# Designing an antibody Fv against an HPr family phosphocarrier protein

Target, an HPr family phosphocarrier protein from Eubacteriales: MVSKEFTINNELGLHMRPASLLSQMAAKYQSNITVKYNGKDFNCKSVMLLMTALIKKGSEIELVCDGPDEAEALEALSAFIDSGMGD

Starting Fv, with heavy (H:) and light (L:) chains each numbered sequentially: VH: EVQLVQSGAEVKKPGDSLKISCKGSGYTFTDYWIGWVRQKPGKGLEWMGIIYPDTSETRYSPSSLGQVSISVDKSISTAYLQWSSLKASDTAMYYCARLSERRGGIYIYPVYGYWGQGTLVTVSS VL: QSVLTQPPSVSAAPGQKVTISCSGSNSNIVMFGASWYQQLPETAPKLLIYENSKRPSGIPDRFSGSKSGTSATLGITGLQTGDEADYYCGTWDAKLAAQVFGTGTKVTVL

The predicted pose of the binder on its target:
């Protein structure tokens, strides 16, 4: 199990477009991938669940990867989040 | 058997318009992204853009944006690459290529399993 | 300049091994991995490797791929004269919002 914390800098937060791309990337990995926000866990592989989190600009999240490819998943997804997720 | 068959070679002058084609067969045309890749003489491969035929959602490379138009006619399973005004620097081999995976959102994992034979475009005075 | 950099050429005798590097960055190889393409003289490119190390049907296992950090590598063992070609890596780049190909490597069989 590996994890990293992020501040979301997207102007509209984790809206449909970044959420969709992030979930599609997460779906490529066998590991369980969870976004932790405000004491709740959201499946990163589900765009619908990510949208329910209502993650806004300035929100702090934790990305948790747990499984056989956890290190690679965290590295790739962390770089994508830091890049602005296509915004 | 998946096939991408491209239109024939073109010899043009600077300022000419041109539309080249790529006809897909052996699969459901609307289910797969089609990309365009150019190769200038003696140079490597350069991605130009990609289109999803079902929705016509299109993405261009920075160097191609505003320079070419990518389109489809899904009634005849054909993708197009079009210039309104060719330049000598447009001289290249142009390939169409289909992504291997059947999905609307897969363009960020560009895996081209199928390629057309190429269309040579020569633009000279 | 080039987003994905490869050596311009490599060469070896028949039966030997060559490796081809593809040097990328956090905005491409790290995020999306790599695919590899073979372009035989005067032909269209052909997919050799996808998702870093997977081979499509019909590609022999003497072609292999791997990824480490910002780099991808293509390996060719048992080199044959039919392997003389240009080889390109490819991926998506999140900064450019574009698909990118490497600079290409010419393999020569001595």
């Amino acid at each position: 199990m590996v994890s990293k914390e992020f501040t979301i800098n997207n102007e509209l937060g984790l809206h449909m477009r970044p959420a969709s791309l992030l979930s599609q990337m997460a779906a490529k990995y066998q590991s369980n991938i969870t976004v932790k926000y405000n004491g709740k866990d959201f499946n990163c592989k589900s765009v619908m669940l990510l949208m329910t989190a209502l993650i806004k600009k300035g929100s702090e999240i934790e990305l948790v990867c747990d499984g056989p490819d956890e290190a690679e998943a965290l590295e790739a997804l962390s770089a994508f989040i830091d890049s602005g997720m296509g915004d | 058997e998946v096939q991408l068959v491209q239109s024939g070679a073109e010899v043009k002058k600077p300022g000419d318009s041109l539309k080249i084609s790529c006809k897909g067969s052996g699969y459901t045309f609307t289910d797969y992204w089609i990309g365009w890749v150019r190769q200038k003489p003696g140079k490597g491969l350069e991605w130009m853009g990609i289109i999803y035929p079902d929705t016509s959602e299109t993405r261009y490379s920075p160097s191609s944006l505003g320079q070419v138009s990518i389109s489809v006619d899904k009634s005849i399973s054909t993708a197009y690459l079009q210039w309104s005004s060719l330049k000598a620097s447009d001289t290249a081999m142009y390939y169409c290529a289909r992504l291997s995976e059947r999905r609307g959102g897969i363009y960020i994992y560009p895996v081209y399993g199928y390629w057309g034979q190429g269309t040579l475009v020569t633009v000279s005075s | 300049q080039s987003v994905l950099t490869q050596p311009p050429s490599v060469s070896a005798a028949p039966g030997q091994k060559v490796t081809i590097s593809c040097s990328g960055s956090n905005s491409n190889i790290v995020m999306f991995g790599a695919s590899w393409y073979q372009q035989l003289p005067e032909t269209a490119p052909k997919l050799l490797i996808y998702e870093n190390s997977k081979r499509p049907s019909g590609i022999p296992d003497r072609f292999s791929g791997s990824k480490s950090g910002t780099s991808a590598t293509l390996g060719i063992t048992g080199l044959q004269t039919g392997d003389e070609a240009d080889y390109y890596c490819g991926t998506w780049d999140a900064k450019l919002a574009a698909q990118v190909f490497g600079t290409g490597t010419k393999v020569t069989v001595l």

All structures and outcomes here are model predictions, not experimental measurements.

## Variant 1: L:F32->Q

Problem: L:F32, in CDR-L1, rests against target M25 and F80. How does glutamine fare there?

Solution: Computed binding goes down, and the model cannot place the antibody reliably. A polar amide is probably a poor partner for these hydrophobic side chains. The starting design remains the baseline.

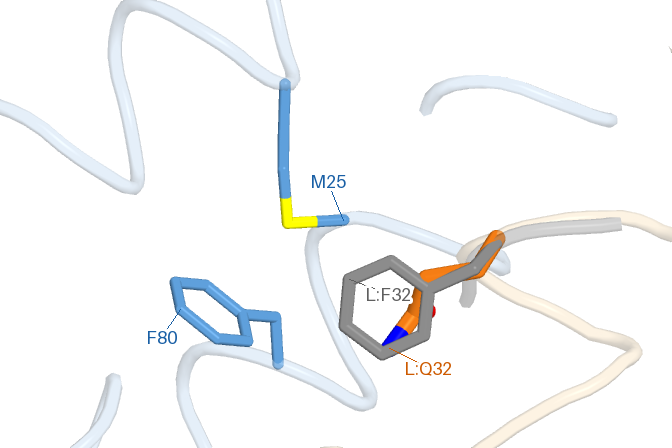
L:F32->Q overlaid on the baseline pose near target M25 and F80, with the old side chain gray, the new one orange and target residues blue. Throughout, dashed lines are the polar contacts of just the one model drawn; the text counts only contacts that most of the models share.

## Variant 2: L:W92->Y

Problem: L:W92, in CDR-L3, has no consistent contact with the target. What does a smaller aromatic ring do?

Solution: The variant outperforms in silico and becomes the baseline. Tyrosine makes no lasting contact either, so contacts do not explain the gain. An effect on loop shape is possible.

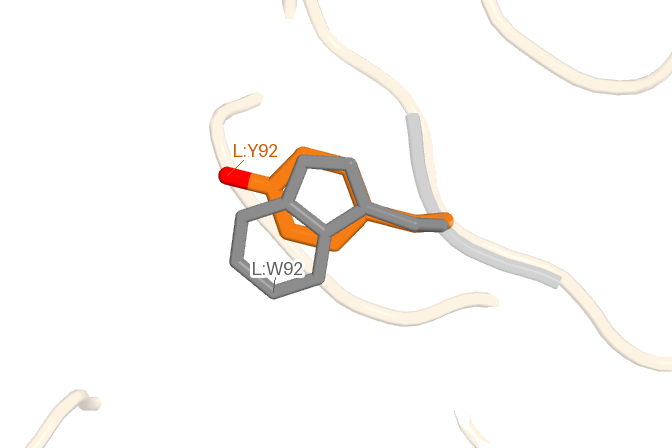
L:W92->Y, with no target residue near enough to draw.

## Variant 3: L:V30->N

Problem: L:V30, in CDR-L1, lies against target E75. Does asparagine suit this spot?

Solution: By the model, this variant is far less likely to bind, and its pose is uncertain. Although glutamate is charged, its carbon stem offers a nonpolar surface that valine may fit better. The baseline stays.

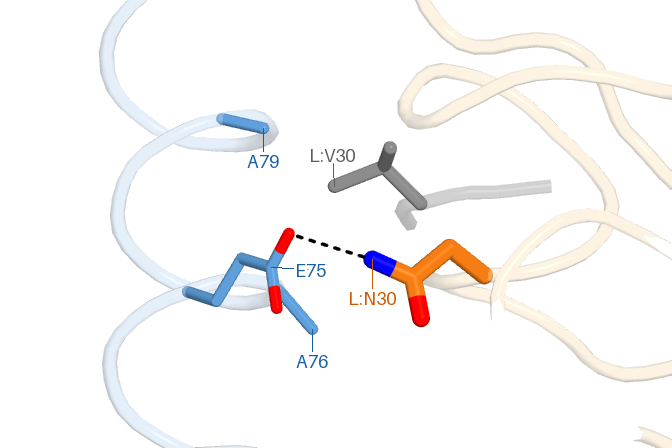
L:V30->N beside target E75, A76 and A79.

## Variant 4: L109 for Y109 in the heavy chain

Problem: H:Y109, in CDR-H3, leans on target M25 and K28. What follows from H:Y109->L?

Solution: Computed binding drops sharply, with no dependable pose, so tyrosine stays. Its flat ring may cover the methionine and the lysine stem in a way that branched leucine cannot.

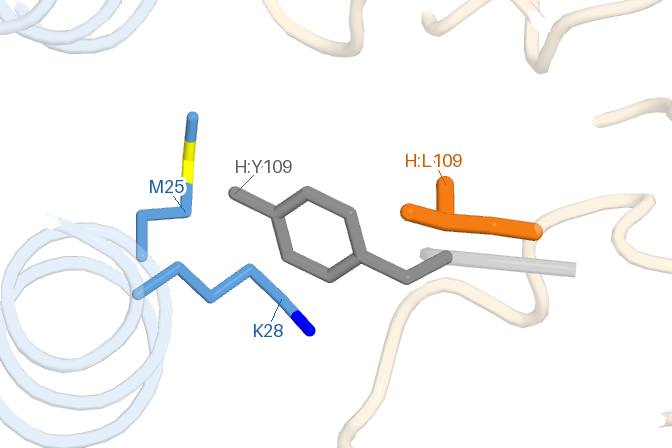
H:Y109->L beside target M25 and K28.

## Variant 5: H:Y109->N

Problem: How does a small polar residue compare with H:Y109 against target M25 and K28?

Solution: It underperforms the baseline in silico, again without a settled pose, and is dropped. Leucine falls further, which suggests that the ring's shape matters more than hydrophobicity alone.

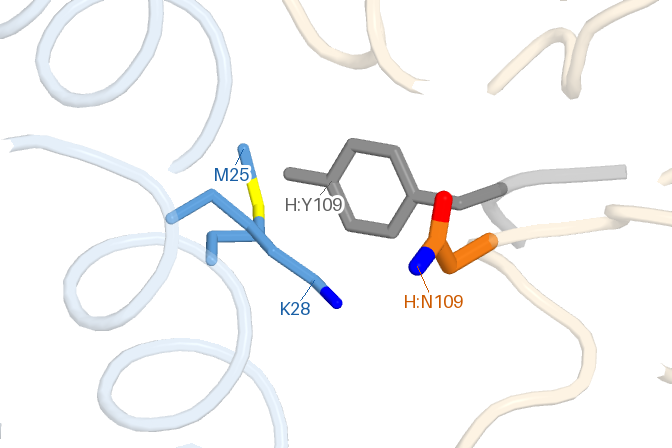
H:Y109->N beside target M25 and K28.

## Variant 6: L:A94->P

Problem: L:A94, in CDR-L3, just grazes target S83. What happens with proline?

Solution: The variant is expected to be a much weaker binder and is set aside. The model finds no convincing placement. Proline restricts the backbone and removes its amide hydrogen, which may distort the loop.

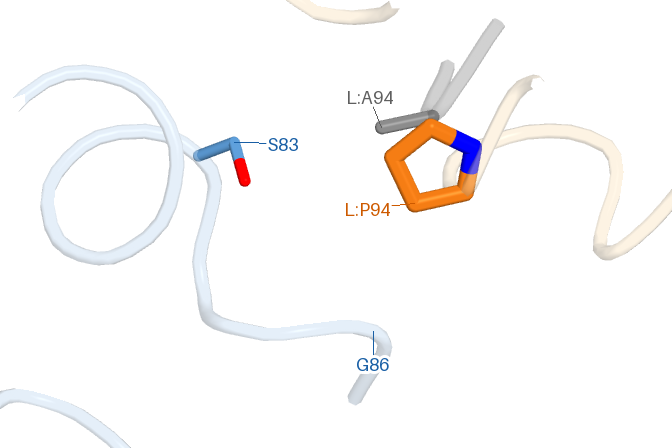
L:A94->P beside target S83 and G86.

## Variant 7: L:M31->A

Problem: L:M31, in CDR-L1, sits against target A79 and F80. What comes of trimming it to a methyl group?

Solution: Computed binding goes up, making this the new baseline. L:A31 still touches target F80, and new contacts join L:V30 to target A79, L:A94 to target F80 and L:K95 to target S83. The salt bridge from H:E101 to target K28 is lost. The smaller side chain probably lets both light-chain loops settle closer to the helix.

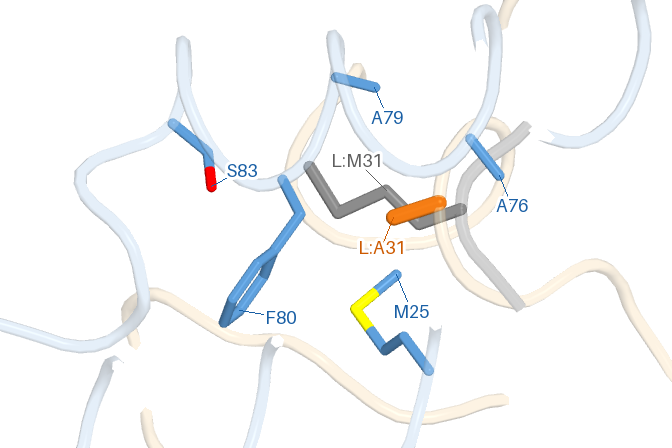
L:M31->A among target M25, A76, A79, F80 and S83.

## Variant 8: H:R103->H

Problem: H:R103, in CDR-H3, makes no regular contact with the target. Does histidine change anything?

Solution: Computed binding stays about level, and the baseline keeps arginine. Histidine does not engage the target either, which likely explains the indifference.

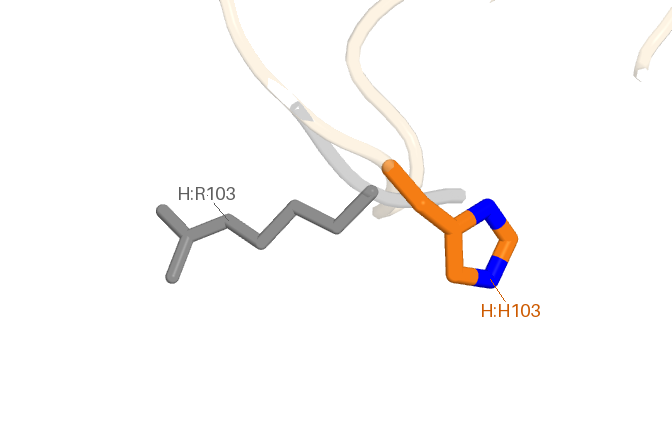
H:R103->H, with no target residue within drawing range.

## Variant 9: L:S27->T

Problem: L:S27, in CDR-L1, only brushes target S83. What does an extra methyl group do?

Solution: The mutation is predicted to destabilize the complex and is not kept. L:T27 presses more closely on target S83, but L:K95 loses its contact with that residue. The exchange appears to cost more than it brings.

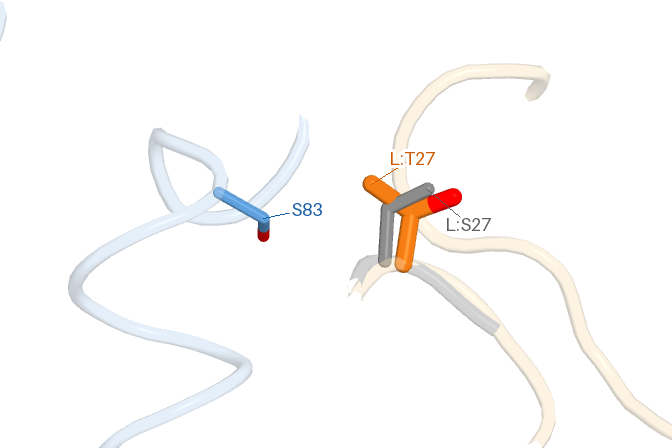
L:S27->T beside target S83.

## Variant 10: L:A31->Y

Problem: L:A31 touches target F80. How does an aromatic partner for that ring fare?

Solution: The variant underperforms badly in silico, with no trustworthy pose, so alanine stays. Since alanine also beats methionine, space here is probably too tight for a large side chain.

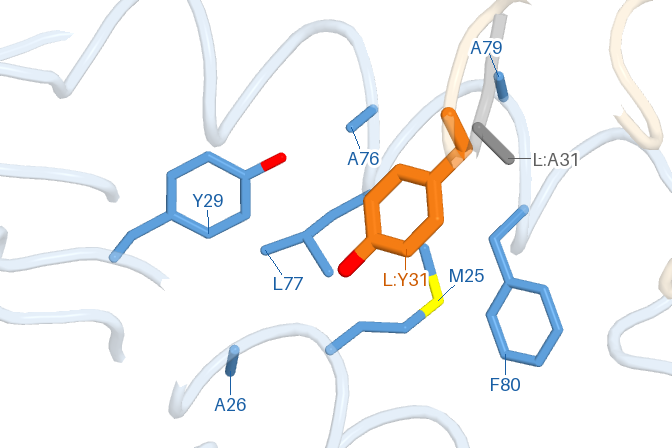
L:A31->Y overlaid on the baseline pose among target M25, A26, Y29, A76, L77, A79 and F80.

## Variant 11: L:V30->I

Problem: L:V30 now meets target E75 and A79. What is the effect of one more carbon?

Solution: The model rates this variant less likely to bind, and the baseline holds. L:I30 keeps target A79 but loses target E75. Taken with the asparagine result, this suggests a site sensitive to both size and polarity.

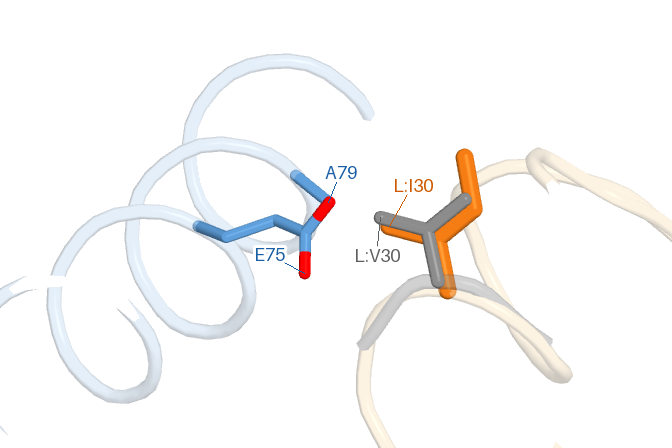
L:V30->I beside target E75 and A79.

## Variant 12: L:F32->Y

Problem: L:F32 still lies against target M25 and F80. What if its ring gains a hydroxyl?

Solution: Computed binding goes down steeply and the pose becomes uncertain, so phenylalanine stays. The hydroxyl may crowd the site or be buried without a hydrogen-bond partner. Like glutamine, it brings polarity to a hydrophobic patch.

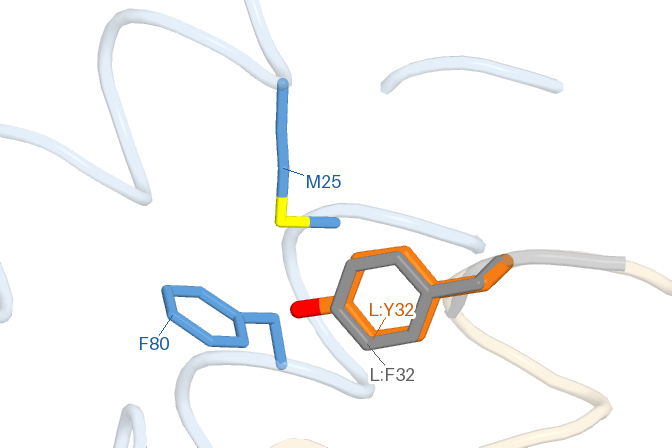
L:F32->Y overlaid on the baseline pose near target M25 and F80.

## Variant 13: L:A94->V

Problem: In the current baseline, L:A94 touches target F80. How does valine compare?

Solution: This variant is expected to be a stronger binder and takes over as the baseline. L:V94 keeps target F80 and also reaches target M85. Its compact branch plausibly fills hydrophobic space without proline's backbone restriction.

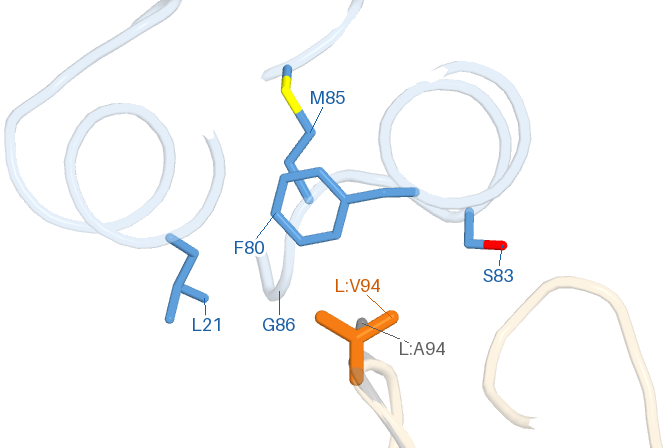
L:A94->V among target L21, F80, S83, M85 and G86.

## Variant 14: H:R103->H

Problem: H:R103 still has no persistent target contact. What does histidine do now that the baseline carries L:V94?

Solution: The two perform about equally in silico, and arginine remains. Histidine again stays clear of the target, so the position seems to contribute little.

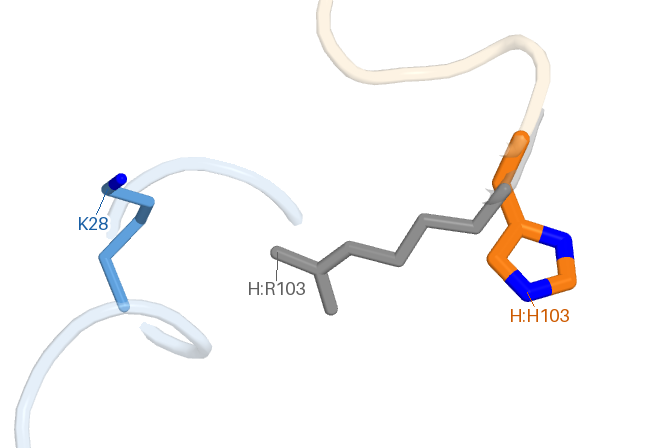
H:R103->H near target K28.

## Variant 15: L:Y92->P

Problem: L:Y92 now makes glancing contact with target R17. What does proline do at this point in CDR-L3?

Solution: The mutation is predicted to destabilize the complex greatly and is discarded. L:P92 has no stable target contact, and the interface shifts. H:I108 trades target L21 for Q24, H:Y109 loses target M25, and L:N26 loses target A79. Meanwhile, L:A31 gains target A79 and L:V94 gains target S83. Position L:92 may therefore act indirectly, supporting the loops that meet the target.

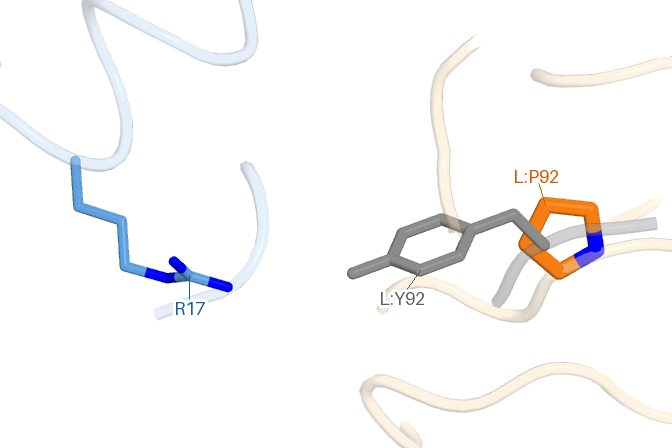
L:Y92->P near target R17.

## Variant 16: L:V94->Y

Problem: L:V94 nestles against target F80 and M85. How does a larger, aromatic side chain fare?

Solution: By the model, the variant is much less likely to bind, and no reliable pose emerges. Tyrosine probably overfills a space that suits valine, which stays.

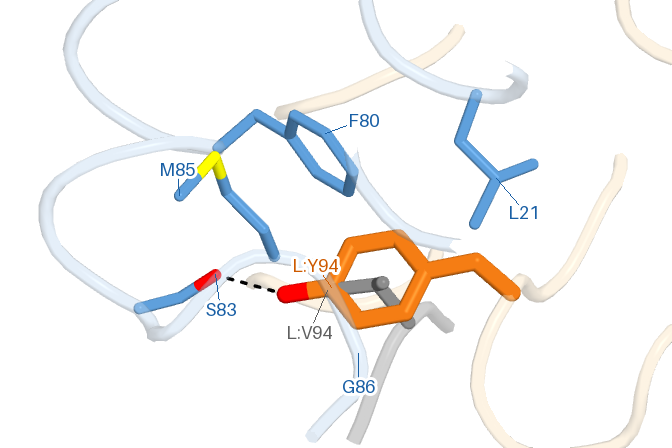
L:V94->Y among target L21, F80, S83, M85 and G86.

## Variant 17: H:R103->K

Problem: H:R103 remains out of regular contact with the target. Does lysine, with the same charge, behave differently?

Solution: Computed binding is essentially unchanged, and so is the baseline. Lysine forms no lasting contact either, consistent with a tolerant position outside the interface.

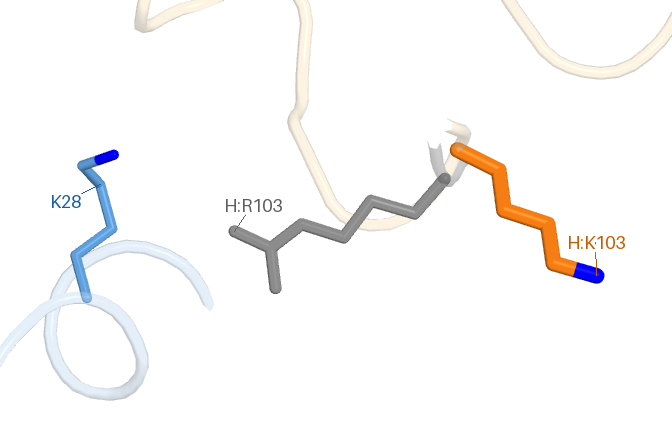
H:R103->K near target K28.

## The final design

The best design is variant 13, which combines L:W92->Y, L:M31->A and L:A94->V. It far outperforms the starting design in silico, and the model is confident in its interface.

Final sequence: VH: EVQLVQSGAEVKKPGDSLKISCKGSGYTFTDYWIGWVRQKPGKGLEWMGIIYPDTSETRYSPSSLGQVSISVDKSISTAYLQWSSLKASDTAMYYCARLSERRGGIYIYPVYGYWGQGTLVTVSS VL: QSVLTQPPSVSAAPGQKVTISCSGSNSNIVAFGASWYQQLPETAPKLLIYENSKRPSGIPDRFSGSKSGTSATLGITGLQTGDEADYYCGTYDVKLAAQVFGTGTKVTVL

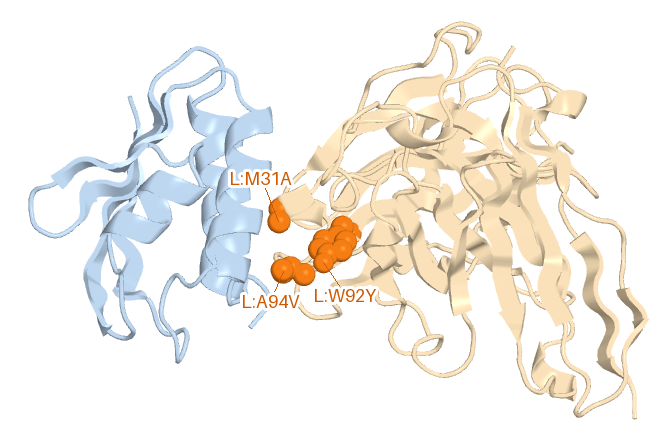
The final complex, with the target pale blue, the binder pale orange and side chains that differ from the start as orange spheres.

## What this target wants from a binder

The predictions favor close nonpolar packing over target L21, M25, A79, F80 and M85. Phenylalanine at L:32 spans target M25 and F80, while tyrosine at H:109 covers target M25 and K28. Around these rings, compact side chains do best: alanine at L:31 against target F80, valine at L:30 against target E75 and A79, and valine at L:94 against target F80 and M85.

The modelled interface also has H:I108 on target L21, L:N26 on target A79, L:K95 on target S83, and a salt bridge from L:E51 to target K28, though none of these binder positions is mutated here. Tyrosine is favored at L:92, apparently indirectly, and H:103 tolerates histidine or lysine.

The predictions argue against polar groups at L:30 and L:32, losing the ring at H:109, and proline at L:92 or L:94. They also disfavor bulk beyond serine at L:27, alanine at L:31, or valine at L:30 and L:94.